Substitutions in a nanobody directed at an HPt domain-containing protein

The nanobody covers a helical surface of its target, an HPt domain-containing protein. One part of this surface presents a phenylalanine among leucines and valines, together with a glutamate. Another is formed by glycines and an alanine, which leave the helix backbone exposed, alongside polar residues that include a histidine and a lysine.

The target sequence is: MARRDLSGAVEFSRLEDFTLNDALVIEEVLNLFQQQAQLWAPLLEASHEGWRDAAHTIKGAASGIGAMKLSELAHAAEHGDVEGAPTRLERLKTGLDEALMDVAAYLHELQLKSLKG

The starting nanobody sequence is: QVQLQESGGGLVQAGGSLRLSCTTSGFIGSIQTLSWFRQAPGEEREFVGAILRVVDFTYYADSVKGRFTISRDNAKNTFYLQMNSLKTEDTAVYYCAAAKAFLLGDPPESEYDYWGQGTQVTVSS

Folding the sequences together gives this model.
């Protein structure tokens, strides 16, 4: 895989190693990440009672695909107090957006390879 | 509310095989990852292997790769750990754990939402 980390948000080599470079599994896992992000993003508001649970879930998923900065931001949000939640959740949203951009770029490269093959 | 119950532990000689079961009950539709962990006496609990429900993908710690296999039986709501070519260093209490999130790589224990009680595996030489 030639393109590993477009913004620094995701280290795709970890996912590639664990899946033994199975492009179908990689695509399915990354599609799942994108789908679950649509469920997480609306919950990342301090006024929403589920923001801590959403952060917990993001932490695990981010670590799984190699988005270590996102995982750290999610950890900080999960374990922080309610008073600081708006600031931590804003950072978490930014980190999630950055990871999603890398995921989209990586998936695009995979699709281009399948069209040429 | 998900409950996990391990079974199948016991005493086995080195070189032998053993199959552990993890029976799931409750609202299992939310579970994305099921993993096996083990803890030897005096050591920290360590990851053994995992299966992702949606993609049916398995992965393992290096120490057991090639010897252990995770599988599932959806009709019985049961996951298995088949352990072959057992070594004395495989002696441990084995736990199944489940997470609502899909987890990959080397996930910390705090990411798992549900844990079983554990089953003892003892490998003698």
């Amino acid at each position: 895989m030639a393109r590993r980390d477009l913004s620094g948000a995701v280290e795709f080599s970890r996912l590639e190693d664990f899946t033994l470079n199975d492009a179908l599994v990689i695509e399915e896992v990354l599609n799942l990440f994108q789908q679950q992000a649509q469920l997480w993003a609306p919950l990342l508001e301090a006024s929403h009672e589920g923001w801590r649970d959403a952060a917990h879930t993001i932490k695990g998923a981010a670590s799984g695909i190699g988005a270590m900065k996102l995982s750290e931001l999610a950890h900080a949000a999960e374990h922080g107090d309610v008073e600081g939640a708006p600031t931590r959740l804003e950072r978490l949203k930014t980190g999630l957006d950055e990871a999603l951009m890398d995921v989209a770029a990586y998936l695009h490269e995979l699709q281009l390879k399948s069209l040429k093959g | 509310q998900v409950q996990l119950q391990e079974s199948g532990g016991g005493l086995v000689q080195a070189g032998g095989s053993l199959r552990l079961s993890c029976t799931t009950s409750g609202f299992i539709g939310s579970i994305q990852t099921l993993s096996w962990f083990r803890q030897a006496p005096g050591e920290e609990r360590e990851f053994v292997g995992a299966i992702l429900r949606v993609v049916d993908f398995t992965y393992y710690a290096d120490s057991v790769k090639g010897r252990f296999t995770i599988s599932r039986d959806n009709a019985k709501n049961t996951f298995y750990l088949q352990m072959n070519s057992l070594k004395t260093e495989d002696t441990a209490v084995y736990y199944c754990a489940a997470a609502k999130a899909f987890l990959l790589g080397d996930p910390p224990e705090s990411e798992y939402d549900y844990w079983g009680q554990g089953t003892q595996v003892t490998v003698s030489s």

Residues are numbered sequentially along each chain, without an antibody numbering scheme. Every structure and every effect on binding described here comes from computation, and none has been measured.

The starting nanobody meets the target through two loops. In CDR2, V55 rests on target E28, and F57 lies against target F18, T19 and V25. In CDR3, residues 101 to 104 form a hydrophobic stretch, while E111 makes a salt bridge with target K59 and a hydrogen bond to the backbone of target G60. Each mutant is built on, and compared with, the working design, meaning the best sequence up to that point.

Substituting F to V at position 102, in CDR3, sends computed binding up sharply. The phenylalanine lies against target V29, L32, F33, Q36, A61 and I65, whereas the valine only brushes target V29, L32, G60, A61 and G64. Contacts appear in CDR2 instead: binder V54 meets target L32, V55 reaches target V25, and Y59 meets target F18. The smaller side chain may let the nanobody as a whole sit better on the helices. This mutant becomes the working design.

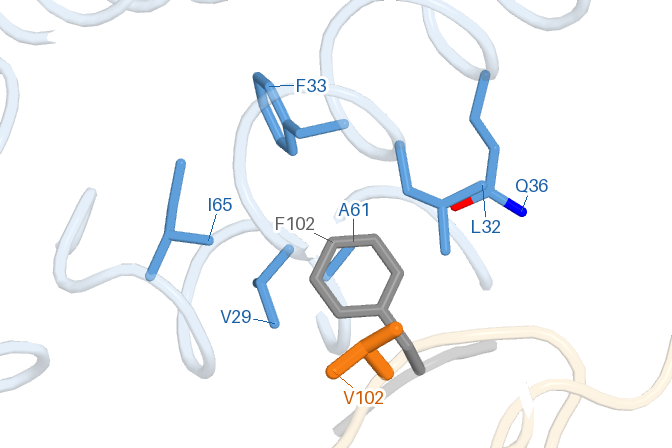
F to V at position 102, with the old side chain in gray, the new one in orange, and target V29, L32, F33, Q36, A61 and I65 in blue. Dashes in these pictures mark polar contacts in a single prediction; some don't hold up in repeat predictions, and the text doesn't count them.

The change of L to W at position 104, also in CDR3, is strongly disfavored by the calculation. The leucine contacts target F18 and G64, while the tryptophan mutant cannot be placed on the target with confidence. An indole may be too bulky for this space, although there is no reliable structure to show it.

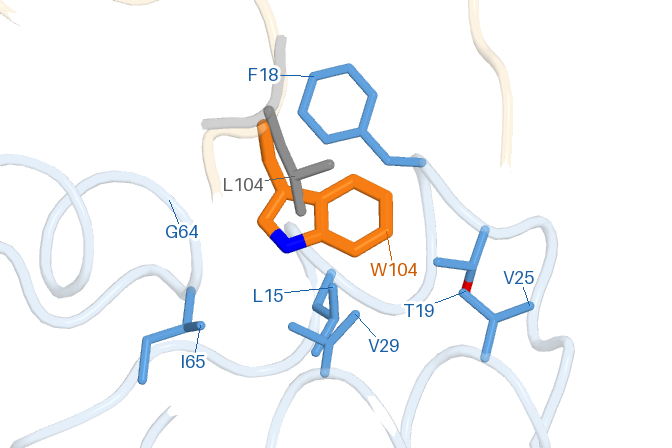
L to W at position 104, among target L15, F18, V29 and G64.

One mutant combines V to T at position 55 with A to L at position 101, and its computed binding goes down steeply. In the working design, binder V55 touches target V25 and E28, and A101 sits close against target G60 and A61. No dependable pose emerges for the mutant. A hydroxyl beside a hydrophobic neighbor could be costly, as could a larger side chain against the helix, but the two effects cannot be separated.

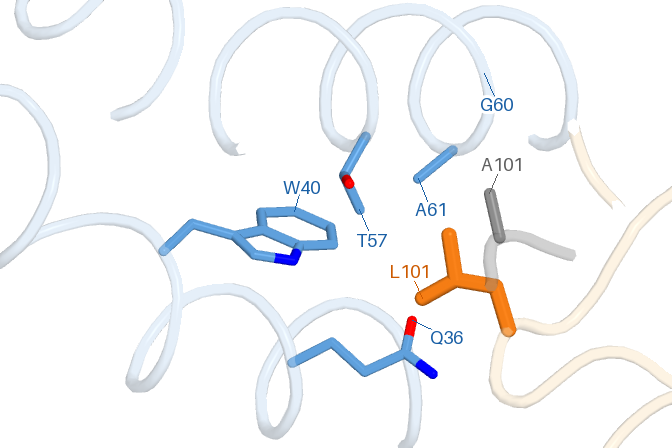
A to L at position 101, with target Q36, W40, T57, G60 and A61.

Pairing F to Y at position 57 with E to P at position 111 is expected to hurt binding greatly. Beforehand, binder F57 contacts target F18 and V25, and E111 pairs with target K59; afterwards, the arrangement of the complex is uncertain. Proline removes the charge and constrains the CDR3 backbone, while tyrosine adds a polar group to a hydrophobic contact. Either or both may be responsible.

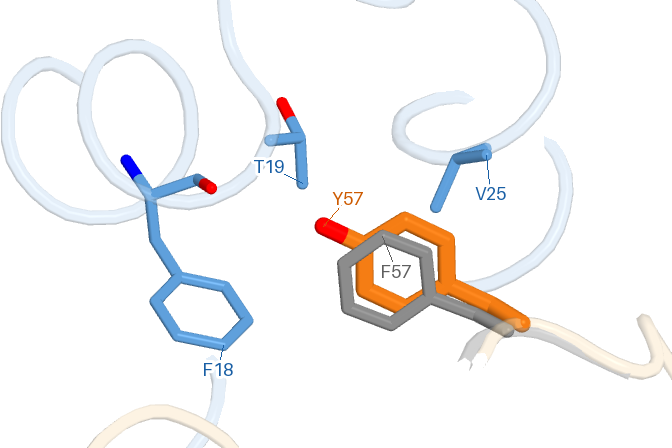
F to Y at position 57, beside target F18, T19 and V25.

With S to D at position 110, in CDR3, computed binding goes up. The serine only grazes target H56, but the aspartate forms a salt bridge with target K59, already the partner of binder E111. A second carboxylate near this lysine plausibly contributes to the gain, though it need not be the only way to improve on serine. The working design now carries D110 as well as V102.

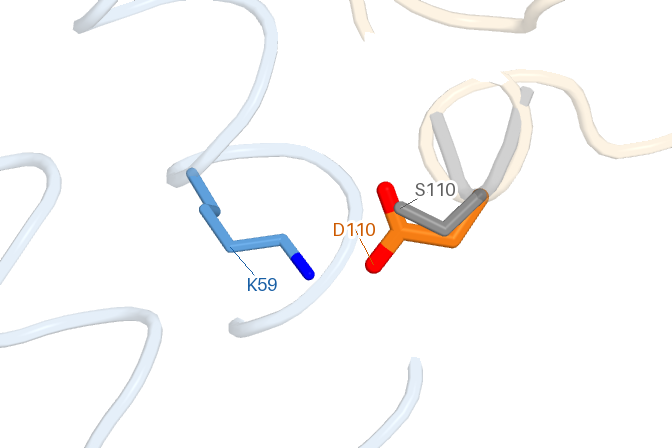
S to D at position 110, shown with target K59.

The calculation disfavors Y to F at position 59, in CDR2. Both rings rest on target F18, so the contacts do not explain the difference. Since the substitution removes only a hydroxyl, the polar tip of the tyrosine appears to be useful here, even with no hydrogen bond to the target in evidence.

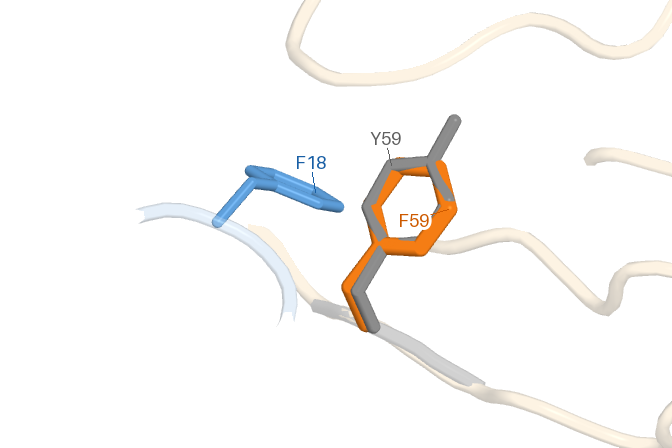
Y to F at position 59, next to target F18.

When the substitution is Y to G at position 59, computed binding goes down by a wide margin. Glycine has no side chain to meet target F18, and the losses spread: binder Q32 leaves target L32, V55 leaves target V25, and the backbone of K100 loses its hydrogen bond to target Q36. Removing the ring and making the backbone more flexible may unsettle how the whole nanobody sits.

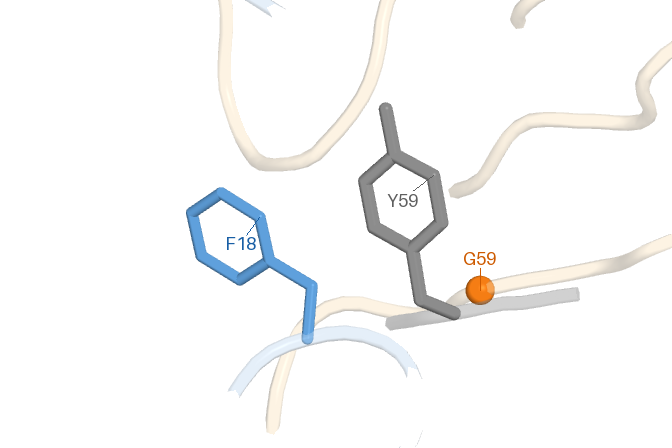
Y to G at position 59, next to target F18.

In CDR3, L to I at position 103 is expected to hurt binding. The leucine lies over target G60, while the isoleucine keeps no consistent contact. The two are isomers, which points to shape as the likely cause. Isoleucine branches closer to its own backbone and may be less able to reach the flat patch that a glycine leaves on a helix.

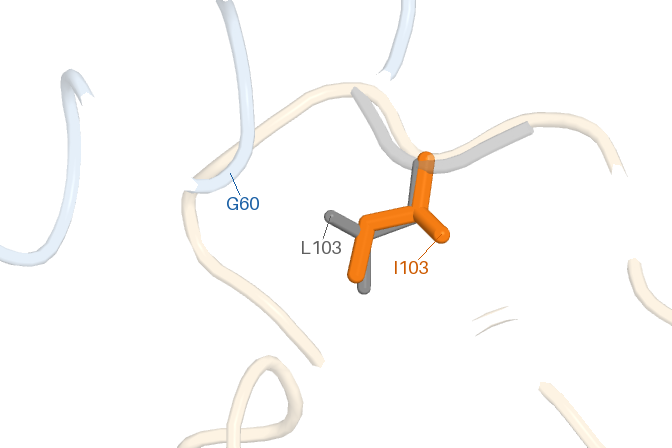
L to I at position 103, shown with target G60.

Computed binding goes down with F to L at position 57. The phenylalanine spans target F18, T19 and V25, of which the leucine retains only F18, and binder V102 also loses touch with target V29. Hydrophobic character alone thus seems insufficient at this CDR2 position, where a broad ring covers more of the surface.

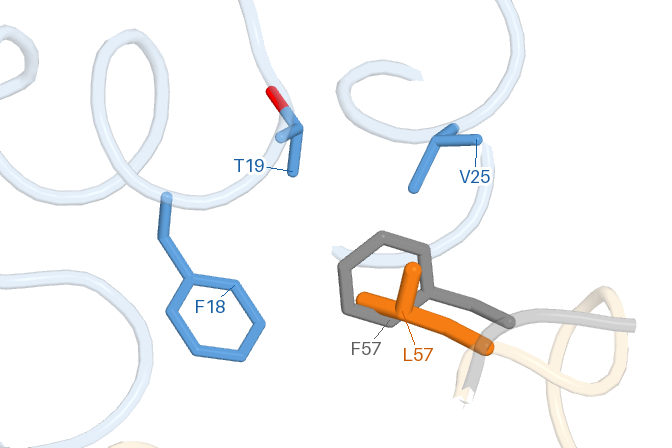
F to L at position 57, beside target F18, T19 and V25.

A charged replacement, F to R at position 57, is heavily disfavored by the calculation. The arginine lies against target T19, donates a hydrogen bond to its backbone and forms a salt bridge with target D22, but it gives up target F18 and V25. The new polar bonds, which must compete with water, apparently do not repay the lost hydrophobic packing. The working design keeps F57.

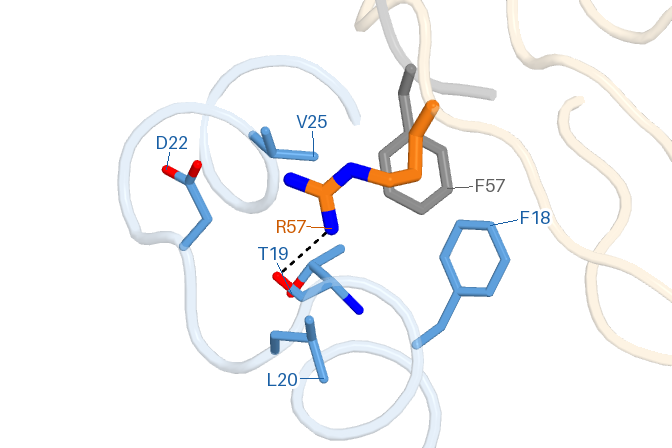
F to R at position 57, with target F18, T19, L20, D22 and V25.

Substituting Y to R at position 59 leaves computed binding essentially unchanged. Unlike the tyrosine on target F18, the arginine finds no lasting partner. Binder F57 also loses target F18, and D110 loses its salt bridge with target K59, so the contacts do not account for the even result. Taken with phenylalanine and glycine, it suggests that a long side chain with a polar end suits this position. The tyrosine is retained.

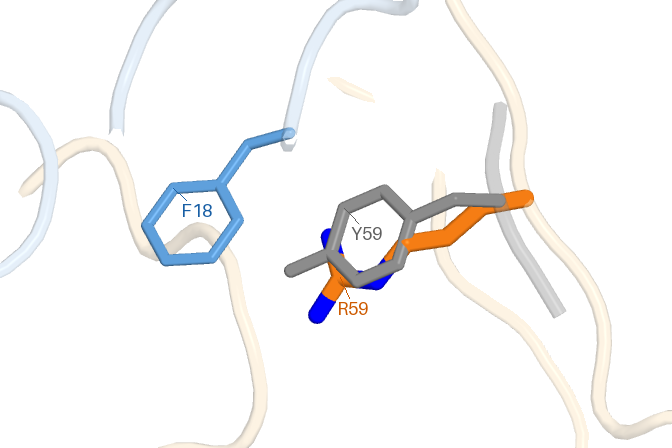
Y to R at position 59, next to target F18.

The mutant carrying L to V at position 104 is disfavored by the calculation. Valine still touches target F18 and G64, as leucine does. Elsewhere, binder E111 gains packing against target K59, and V102 loses target V29. The shorter side chain may fill the same space less completely, with some adjustment of CDR3 around it.

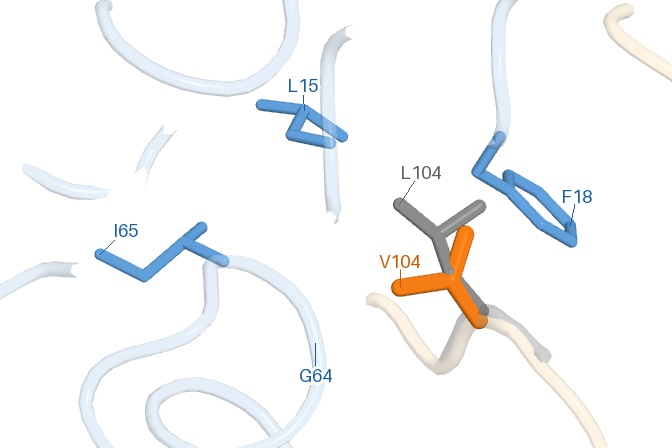
L to V at position 104, among target L15, F18, G64 and I65.

In CDR2, V to N at position 55 brings computed binding down. The valine is seated against target V25 and E28, whereas the asparagine makes only glancing contact with these and with target L24. A polar amide is probably a poorer match for the target valine and for the hydrocarbon portion of the glutamate.

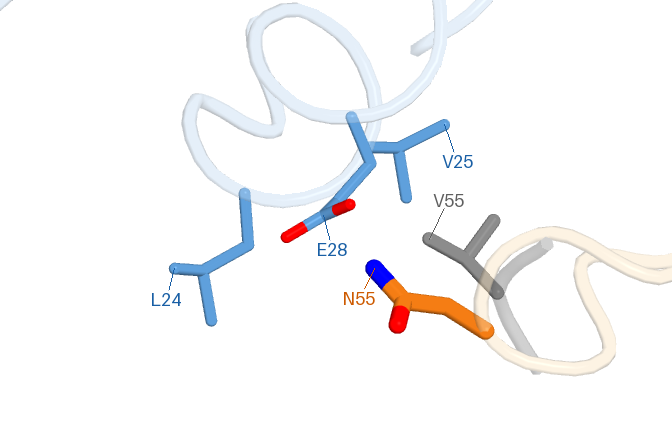
V to N at position 55, with target L24, V25 and E28.

Together, A to D at position 101 and L to T at position 104 are expected to hurt binding severely. The alanine contacts target G60 and A61 and the leucine target F18 and G64, but the mutant has no trustworthy placement to compare. Both substitutions bring polar groups to largely nonpolar contacts, where shedding water would be costly. Neither is tested alone, so their shares remain unknown.

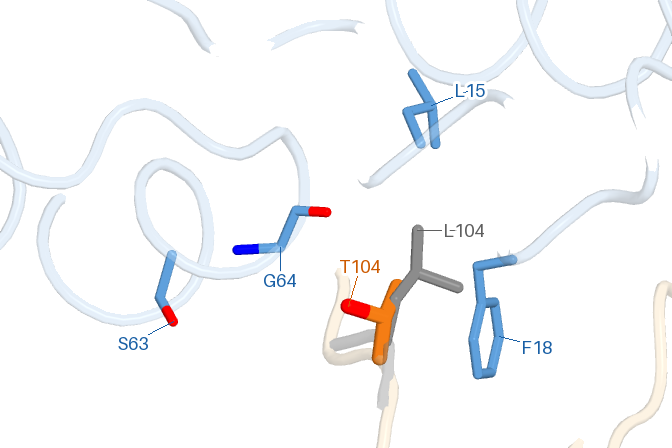
L to T at position 104, laid onto the earlier design's pose, with target L15, F18, S63 and G64.

For L to Y at position 104, computed binding goes down sharply. The tyrosine keeps the leucine's contacts with target F18 and G64, adds target R14 and L15, and forms a hydrogen bond to the backbone of G64. These added contacts do not explain the loss. Alongside the tryptophan and valine results, it suggests a site fitted to leucine, where a ring is accommodated only at a cost.

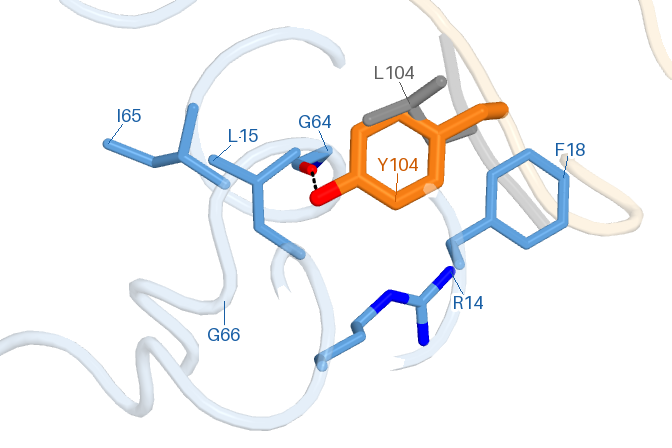
L to Y at position 104, among target R14, L15, F18, G64, I65 and G66.

The combination of V to E at position 54 and D to T at position 110 is favored by the calculation. In CDR2, the glutamate rests on target L32 as the valine does. In CDR3, the threonine gives up the salt bridge with target K59 and only skims target H56. Binder V55 gains target V29 and A101 gains target T57, while Q32 loses target L32, V102 loses target V29, and the K100 backbone loses its hydrogen bond to target Q36. This redistribution suggests a shift in seating, but neither substitution can be credited alone. Both enter the working design.

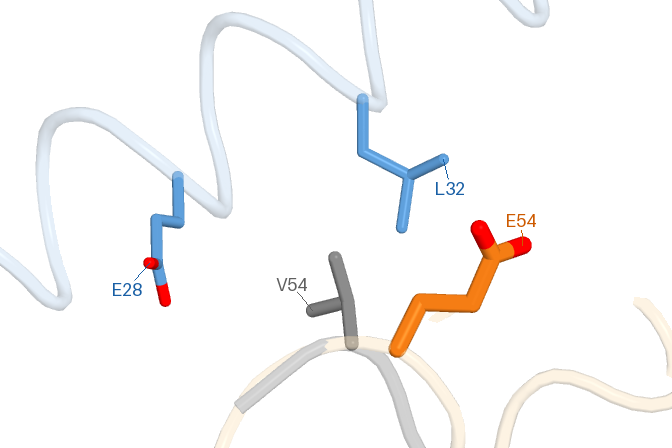
V to E at position 54, with target E28 and L32.

Changing V to I at position 102 takes computed binding down. Both side chains contact target L32, so the contacts offer no direct explanation. Valine also outranks phenylalanine here, in an earlier background, which is consistent with there being little room for extra bulk.

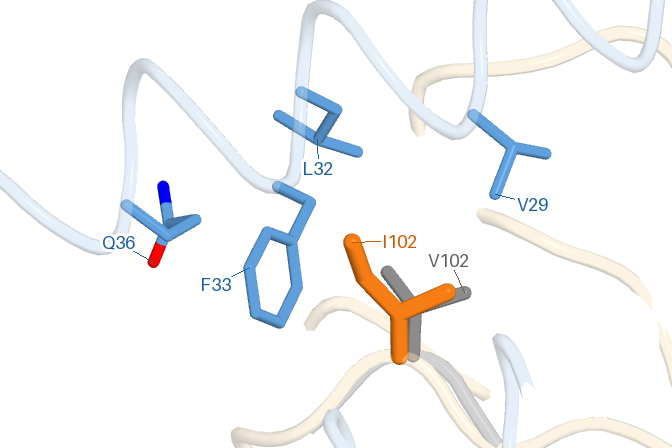
V to I at position 102, with target V29, L32, F33 and Q36.

The best design overall differs from the start by V to E at position 54, F to V at position 102 and S to T at position 110, the last by way of aspartate. Its computed binding is far above that of the starting nanobody, and its interface is predicted with confidence.

Its sequence is: QVQLQESGGGLVQAGGSLRLSCTTSGFIGSIQTLSWFRQAPGEEREFVGAILREVDFTYYADSVKGRFTISRDNAKNTFYLQMNSLKTEDTAVYYCAAAKAVLLGDPPETEYDYWGQGTQVTVSS

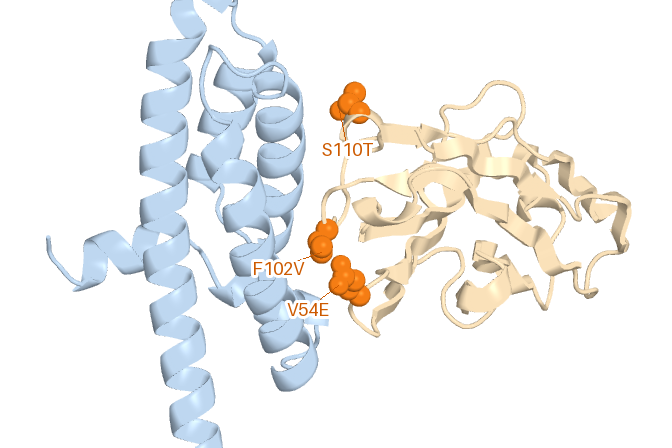
The whole final complex, with the target in pale blue, the nanobody in pale orange and the side chains that differ from the start as orange spheres.

Against this target, the predictions favor hydrophobic side chains of closely matched size and shape. In CDR2, they prefer valine at 55 against target V25, E28 and V29, phenylalanine at 57 across target F18, T19 and V25, and a long, polar-tipped residue at 59, either tyrosine or arginine. In CDR3, they prefer a compact valine at 102 beside target L32, leucine at 103 over target G60, and leucine at 104 against target F18, V29 and G64. A small residue at 101 also appears suitable, although the alanine is replaced only in double mutants.

Around this core, the favored design keeps E111 on target K59 and the backbone of G60, and D113 hydrogen-bonded to target H56, though neither is tested in isolation. Binder E54 and T110 are favored as a pair, so a second salt bridge to the lysine seems dispensable. The predictions argue against aromatic rings at 102 and 104, branching near the backbone at 103 and 104, glycine or phenylalanine at 59, and polar or charged replacements at 55 and 57, even where a substitution adds contacts of its own.